# Fitting a Nanobody to an Acidic Helical Surface

A surface that mixes carboxylates with hydrocarbon poses a chemical problem: a binder must cover the nonpolar patches without leaving nearby charges stripped of water and unpaired. The largely helical site considered here, on a DUF6912 family protein from *Gleimia hominis*, is such a surface. The binder is a 116-residue nanobody with three binding loops, CDR1, CDR2 and CDR3.

Target sequence: MRVFLPITAQELQLSTPPQREYYAPKADATGAADQEIAEYEATMEACLASLELIRDRGDFTRRCVLAVDLPNQGPIQWSDVVAILIDDPHVSSLVNAACQAQTQDAADKAVAALYNHLPLWYDISERERLIYQVGADL

Starting nanobody: EVQLVESGGGLVQAGGSLGLSCSASGLTVRFNYMGWYRQAPGKQREFVARIGIAGGTTYADTVKGRFTISRDNAKNTVYLQMNSLKPEDTAVYYCSSRTFFFEDYWGQGTLVTVSS

Backbone model:
Amino acid sequence: MRVFLPITAQELQLSTPPQREYYAPKADATGAADQEIAEYEATMEACLASLELIRDRGDFTRRCVLAVDLPNQGPIQWSDVVAILIDDPHVSSLVNAACQAQTQDAADKAVAALYNHLPLWYDISERERLIYQVGADL
Amino acid sequence: EVQLVESGGGLVQAGGSLGLSCSASGLTVRFNYMGWYRQAPGKQREFVARIGIAGGTTYADTVKGRFTISRDNAKNTVYLQMNSLKPEDTAVYYCSSRTFFFEDYWGQGTLVTVSS
């Protein structure tokens, strides 16, 4: 079963993925279009959770989500990850605006701007390259 | 200040229908996850329905096929259409919102009583 695990960009370098709440497409979907909407909603929930992690921890202003094929047993490993979804660097100012919002109305507007900027999909084989790029931004 | 205000509760006979509304202020329904929960006397609050940002809907197994969540973004309002009501649907129904980094918000609730 494919699920979406929220992380921060800094967490890409961890020896194992963080073990935390993840988001799965809802079982109510009955058609291909409904399944696409369900996957999109799960991805967006994970993106919102990543944004919360960034704000709470003060991490890099790039949302990051792992697409994971859940293992039958045990904790999630990097070998269970099929893709990394991470914000384009040009989105970082919008992510920062969301993290700095002082009212719910301001947060709603900042998050709405982010809904037009889905994180980019990278195959898991690009993990080491992405770690280097994030580290170079320090 | 965020407020969620439910309306439309009341007494209805089993097999009947009832529509609930949740009017939001201080947040934008379109950009937040909105849902309905219910609490029967002596029981824990339970999930009923949720609508996501793209319009994807999720229902508790006990209400699938009978209840429909929807929203009107122009009115900043979420609805719960309840059909084929049963006595076990009797509860206080709460509108809820999960928002970015502010607390989850809850309405005060609206009572639905389904008589046999």
């Amino acid at each position: 079963m494919r699920v979406f695990l929220p992380i921060t960009a800094q967490e890409l370098q961890l020896s194992t993925p963080p073990q935390r709440e993840y988001y799965a497409p809802k079982a109510d979907a009955t058609g291909a279009a409904d399944q696409e909407i369900a996957e999109y909603e799960a991805t967006m929930e994970a993106c919102l959770a990543s944004l919360e992690l960034i704000r709470d921890r003060g991490d890099f202003t790039r949302r990051c989500v792992l697409a994971v094929d859940l293992p039958n047993q045990g904790p999630i490993q990097w070998s269970d990850v099929v893709a990394i979804l991470i914000d384009d660097p040009h989105v970082s100012s919008l992510v920062n605006a969301a993290c700095q919002a002082q009212t719910q109305d301001a947060a709603d507007k900042a998050v709405a701007a982010l809904y037009n900027h889905l994180p980019l999909w990278y195959d898991i084989s690009e993990r080491e390259r992405l770690i280097y790029q994030v580290g170079a931004d320090l | 200040e965020v407020q969620l205000v439910e309306s439309g509760g009341g007494l209805v006979q089993a097999g009947g229908s009832l529509g609930l509304s949740c009017s939001a202020s201080g947040l934008t329904v379109r950009f937040n996850y909105m849902g309905w929960y219910r609490q029967a006397p002596g029981k824990q609050r339970e999930f009923v329905a949720r609508i996501g940002i793209a319009g994807g809907t999720t229902y508790a197994d006990t209400v699938k096929g009978r209840f429909t969540i929807s929203r009107d973004n122009a009115k900043n309002t979420v609805y719960l259409q309840m059909n084929s009501l049963k006595p076990e649907d009797t509860a206080v129904y709460y509108c809820s919102s999960r928002t970015f980094f502010f607390e989850d918000y809850w309405g005060q609730g609206t009572l639905v009583t389904v008589s046999s």

All structures are computer models, and every effect on binding is predicted from them rather than measured. Numbering runs sequentially along each chain and follows no antibody convention. Each step mutates the working design, the best so far, and is compared with it.

## Step 1: I53N

With I53N in CDR2, predicted affinity decreases sharply. Ile53 rests against target Tyr115 while its backbone hydrogen-bonds to target Glu41. The variant has no reliable pose, but a polar amide is probably a poor substitute for hydrocarbon beside an aromatic ring.

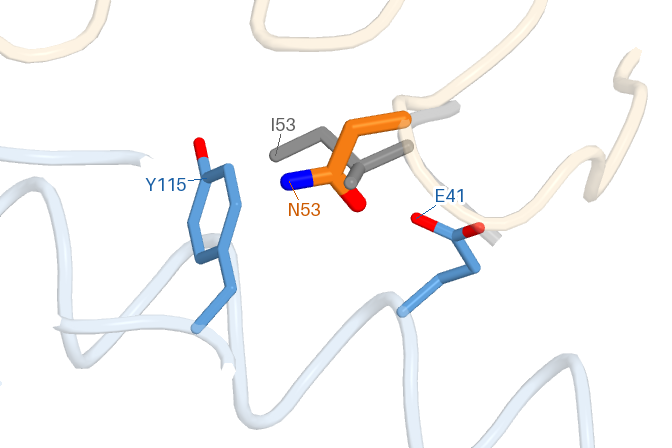
I53N laid onto the earlier pose, with the old side chain gray, the new one orange, and target Glu41 and Tyr115 blue. Here and below, any dashes link polar atoms that lie close in one sampled model; some don't hold up in repeat predictions, and the text doesn't count them.

## Step 2: F102G

F102G in CDR3 scores far below the working design. Phe102 lies along target Gln102, Thr103 and Gln104, where a loop enters a helix. Glycine removes the ring and loosens the backbone. Either effect could matter, as the variant's placement is uncertain.

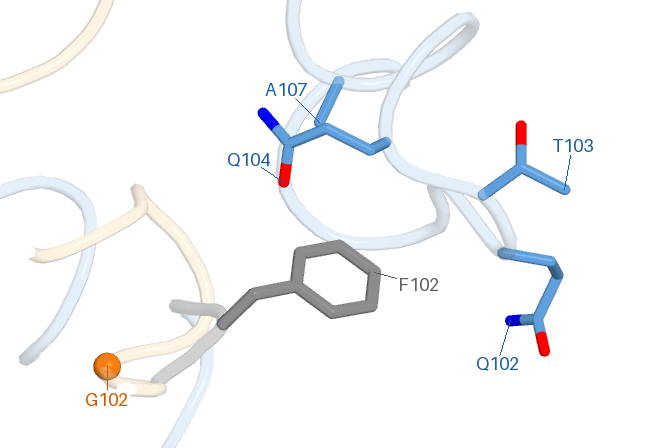
F102G beside target Gln102, Thr103, Gln104 and Ala107.

## Step 3: G26I/F31W

The CDR1 pair G26I/F31W ranks worse. Gly26 grazes target Gln104 and Asp105, while Phe31 covers target Asp108, Ala112 and Tyr115. Both mutations add bulk that may not fit, but no dependable pose shows whether either causes crowding.

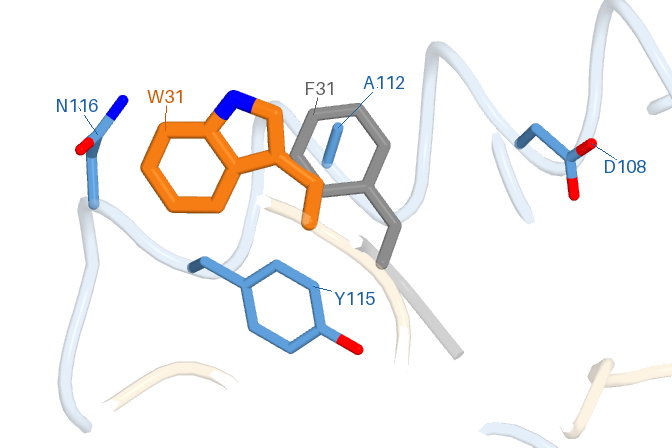
F31W near target Asp108, Ala112 and Tyr115.

## Step 4: L27P/G55Y/G56A/Y59D

Computed binding goes down with L27P/G55Y/G56A/Y59D. Leu27 in CDR1 and Tyr59 in CDR2 are marginal contacts, whereas the backbones of Gly55 and Gly56 hydrogen-bond to target Glu41. Replacing these glycines may distort CDR2, although the new pose is unresolved and the mutations cannot be separated.

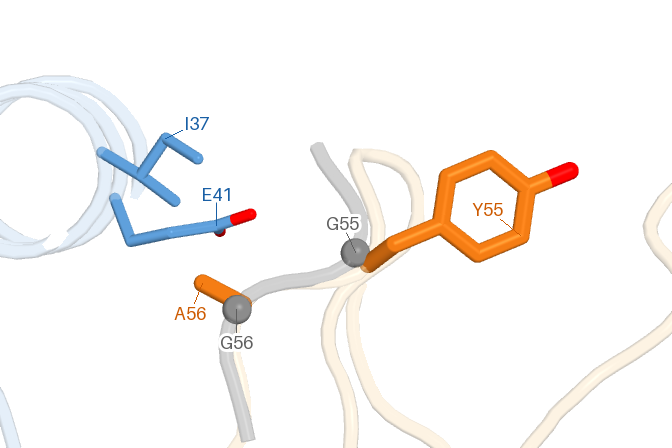
G55Y/G56A laid onto the earlier pose, near target Ile37 and Glu41.

## Step 5: G26Y/T28S/G52P/F100A

G26Y/T28S/G52P/F100A comes out far behind in the prediction. Both glycines contact the target only lightly, but Thr28 in CDR1 engages target Asp108, and Phe100 in CDR3 covers target Leu48 and Glu52. Alanine gives up a large nonpolar surface, and proline constrains CDR2. Without a trustworthy pose, both are only possible causes.

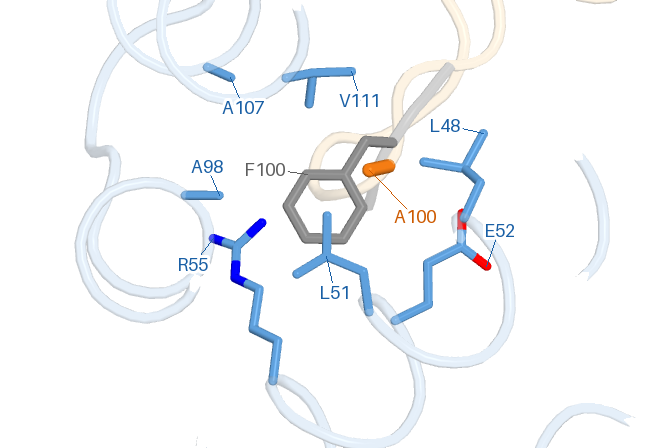
F100A among target Leu48, Leu51, Glu52 and Arg55.

## Step 6: G52L

G52L in CDR2 ranks far worse. Gly52 merely brushes target Glu41 and the variant cannot be placed reliably, so contacts do not explain the loss. The loop may need glycine's small size or backbone freedom.

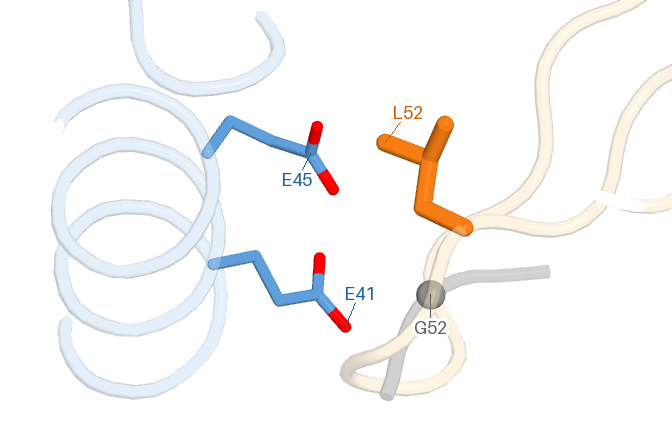
G52L near target Glu41 and Glu45.

## Step 7: F102W

Predicted affinity decreases with F102W, so the starting sequence remains the working design. The penalty is milder than for glycine, suggesting that a larger ring partly replaces phenylalanine against target Gln102, Thr103 and Gln104. The modelled pose is too uncertain to confirm this.

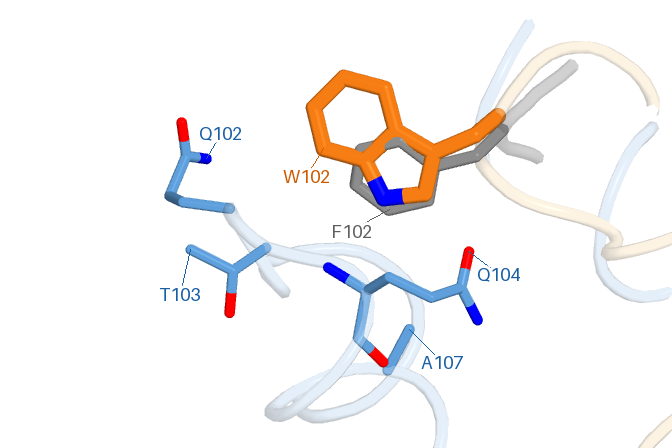
F102W beside target Gln102, Thr103, Gln104 and Ala107.

## Step 8: F31Y/Y33K/T99S/F101L

F31Y/Y33K/T99S/F101L scores above the working design and replaces it. In CDR1, Tyr31 keeps target Ala112 and Tyr115 covered and trades Asp108 for Val111. Lys33 loses tyrosine's packing against target Glu45 but brings positive charge to an acidic region.

In CDR3, Ser99 preserves the hydrogen bond to target Gln104, while Leu101 releases target Arg55 and Ala98 and retains Ala107. Elsewhere, Thr28 and the Ile53 backbone gain hydrogen bonds to target Asp108 and Glu45, respectively. Smaller side chains may let the loops settle better, but no single mutation can take the credit.

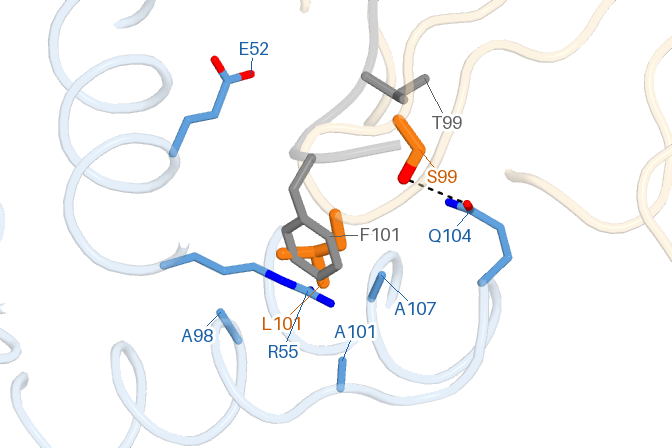
T99S/F101L near target Arg55, Ala98, Gln104 and Ala107.

## Step 9: R30F/Y105I

Computed binding goes down steeply with R30F/Y105I. Arg30 in CDR1 skims target Tyr115, and Tyr105 in CDR3 hydrogen-bonds to target Gln104. An isoleucine side chain cannot make that bond, and losing arginine may weaken attraction to the acidic target. No credible pose distinguishes these explanations.

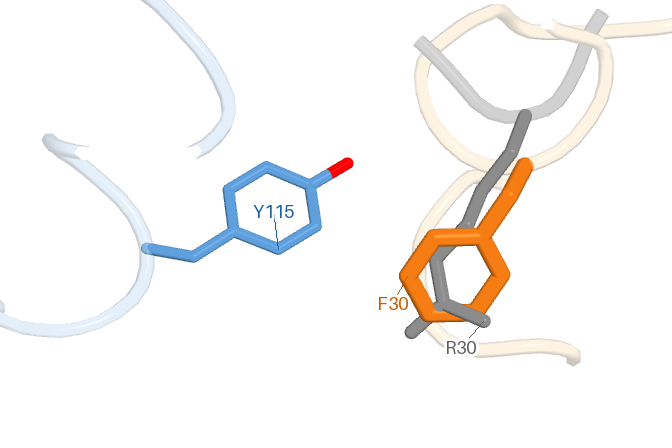
R30F beside target Tyr115.

## Step 10: S99D/L101V/F102R/Y105R

S99D/L101V/F102R/Y105R, all in CDR3, ranks worse. Asp99 loses the hydrogen bond to target Gln104, though Arg105 keeps its own, and position 101 shifts from target Ala107 to Arg55. Arg102 forms a salt bridge with target Asp56 but also approaches target Arg55, so repulsion may offset the attraction.

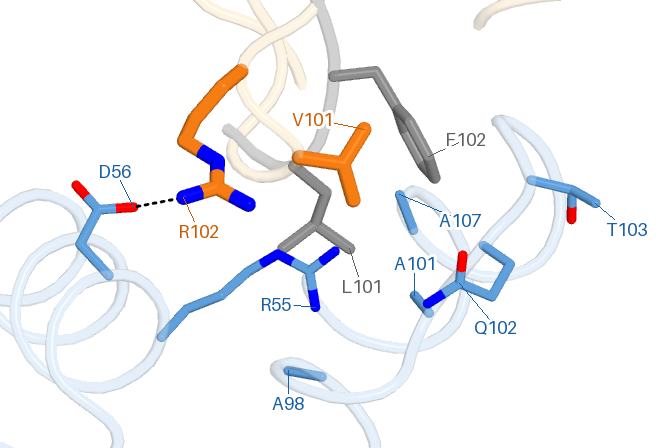
L101V/F102R near target Arg55, Asp56 and Ala107.

## Step 11: Y31V/N32S/A54I/T57D

Y31V/N32S/A54I/T57D comes out behind in the prediction. Val31 and Ile54 maintain the earlier packing, and Asp57 in CDR2 exchanges a backbone hydrogen bond to target Lys26 for a salt bridge. The shorter Ser32, however, loses asparagine's hydrogen bonds to target Gln104 and Asp108, and bonds from binder Ile53 and Tyr105 also disappear. This thinner polar network plausibly outweighs the new charge pair.

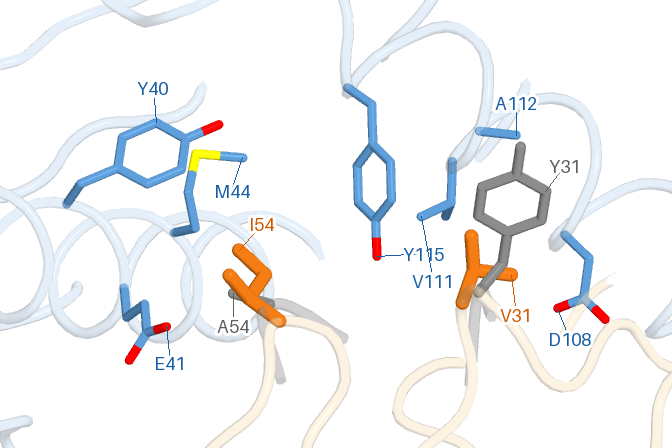
Y31V/A54I with target Glu41, Met44, Val111 and Tyr115.

## Step 12: F100L

With F100L in CDR3, predicted affinity increases greatly, and the variant becomes the working design. Phe100 lies among target Leu48, Leu51, Glu52, Arg55 and Ala98. Leucine keeps target Leu51, Arg55 and Ala98, reaches Ala107, and adds a backbone hydrogen bond to Arg55.

Lys33 now forms a salt bridge with target Glu52, although Thr57 loses its bond to target Lys26. A compact, branched side chain apparently fits between these helices better than a flat ring.

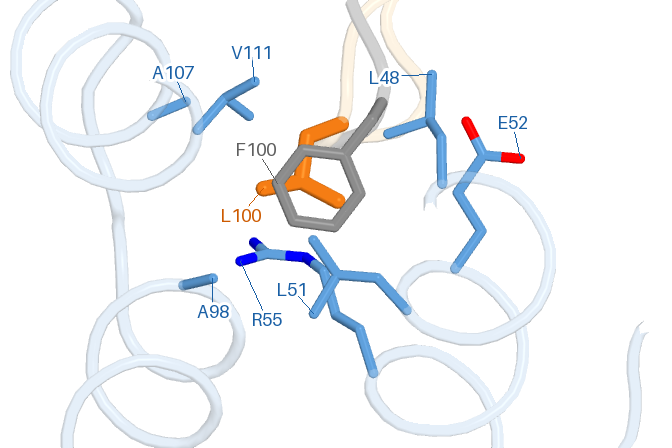
F100L among target Leu51, Arg55, Ala98 and Ala107.

## Step 13: K33R/A54F

K33R/A54F ranks better and is carried forward. Arg33, like lysine, lies against target Leu48 and pairs with target Glu52. Phe54 retains alanine's contacts with target Tyr40, Glu41 and Met44, adding Tyr115 and a backbone hydrogen bond to Glu45. Fuller coverage of this aromatic patch is a likely benefit, though arginine may contribute too.

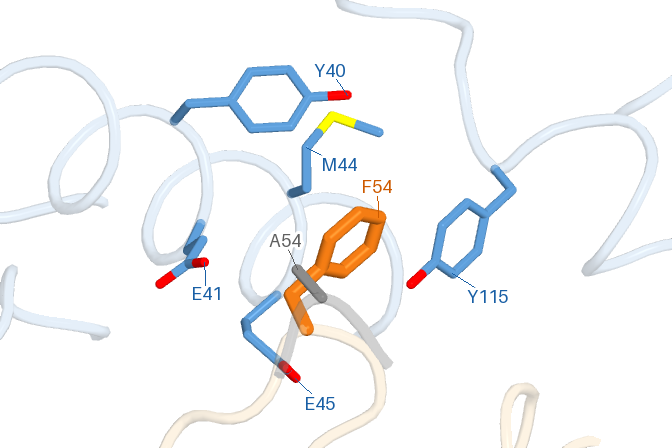
A54F among target Tyr40, Met44, Glu45 and Tyr115.

## Step 14: T28S/R33Q/R50I/F54K

T28S/R33Q/R50I/F54K scores far below the working design. Neutral glutamine cannot keep the salt bridge to target Glu52, and lysine puts a charge where Phe54 meets target Tyr40 and Met44. Thr28 also loses a methyl group beside target Asp108, and the peripheral Arg50 loses its charge. With the pose in doubt, any of these may contribute.

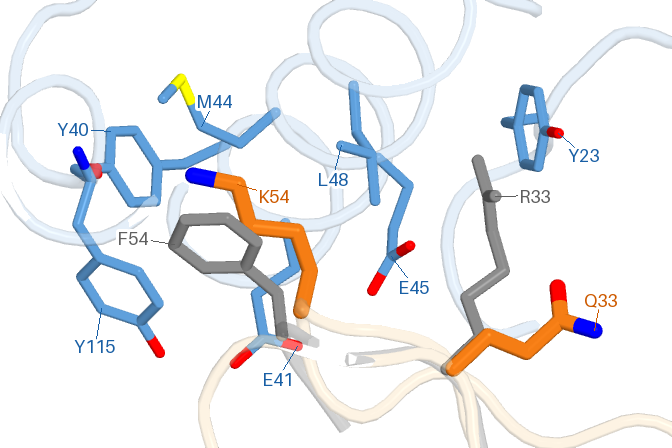
R33Q/F54K laid onto the earlier pose, near target Tyr40, Met44 and Leu48.

## Step 15: G52S/Y105H

Computed binding goes down with G52S/Y105H. Ser52 gains a hydrogen bond to target Glu45, but the shorter His105 loses the bond to target Gln104. Binder Thr28 and Arg33 also lose packing against target Asp108 and Leu48, respectively. The local gain seems too small to repay these losses.

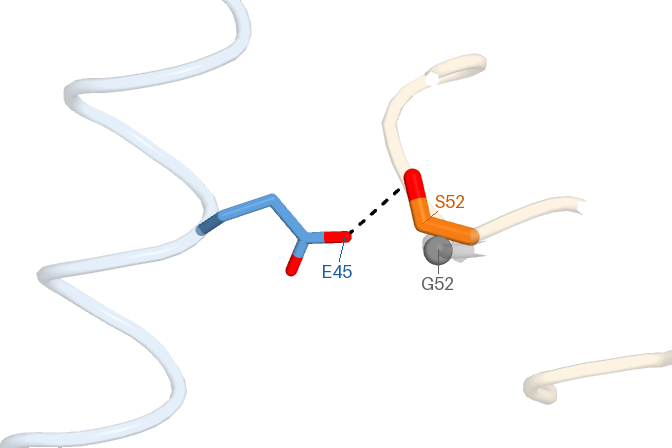
G52S beside target Glu45.

## Step 16: F54M/S99I

F54M/S99I ranks far worse. Met54 preserves the ring's contacts, whereas Ile99 presses on target Gln104 without serine's hydrogen bond, and binder Leu100 and Leu101 rearrange their contacts. A bulky hydrocarbon at position 99 may displace CDR3, although methionine cannot be ruled out as a cause.

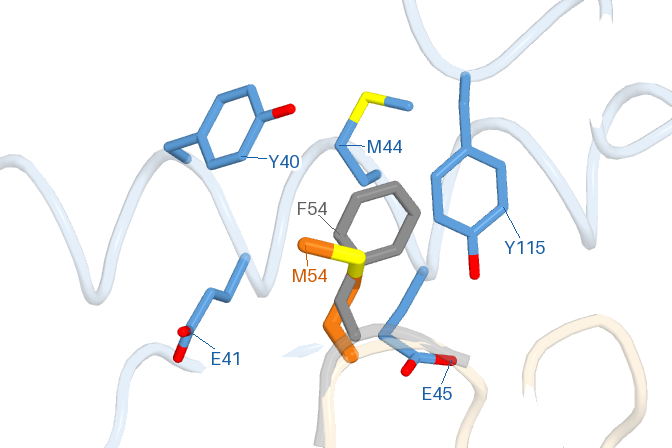
F54M among target Tyr40, Met44, Glu45 and Tyr115.

## Step 17: Y31H/R33Y/G56L/F102Y

Y31H/R33Y/G56L/F102Y comes out far behind in the prediction. His31 leaves target Val111 and Tyr115, and Tyr33 swaps the salt bridge with target Glu52 for a hydrogen bond to Glu45, which binder Leu56 also reaches. Phe102 by now lies against target Glu52, Arg55 and Asp56, but tyrosine there finds no lasting partner. The whole pose shifts, obscuring each mutation's share.

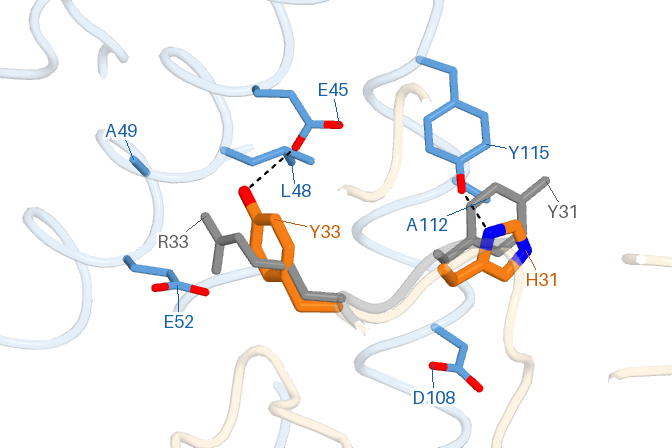
Y31H/R33Y with target Glu45, Glu52, Asp108 and Tyr115.

## What the target asks of a binder

The best design comes from step 13. It carries F31Y/Y33R/A54F/T99S/F100L/F101L, ranks far better than the start, and has a confidently modelled interface.

Final nanobody: EVQLVESGGGLVQAGGSLGLSCSASGLTVRYNRMGWYRQAPGKQREFVARIGIFGGTTYADTVKGRFTISRDNAKNTVYLQMNSLKPEDTAVYYCSSRSLLFEDYWGQGTLVTVSS

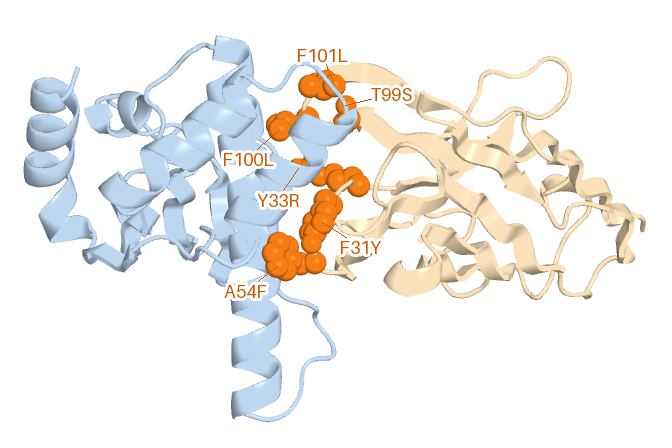
The final complex, with the target pale blue, the binder pale orange and side chains that differ from the start as orange spheres.

The predictions favor nonpolar side chains matched to the available space. Single mutations support leucine at binder position 100, between the target's helices, isoleucine at 53, against target Tyr115, and phenylalanine at 102. Tyr31, Phe54 and Leu101 extend the binder's packing, though their support comes from combined mutations.

Around this packing, the favored designs supply polar partners: a positive side chain at 33 for target Glu52, and hydrogen bonds from Thr28, Asn32, Ser99 and Tyr105 to the target helix bearing Gln104 and Asp108. The predictions argue against replacing Gly52, putting a polar amide at 53, or removing the ring at 102. More tentatively, they disfavor bulk at 99, positive charge beside target Arg55, and new contacts made at the expense of the existing hydrogen bonds.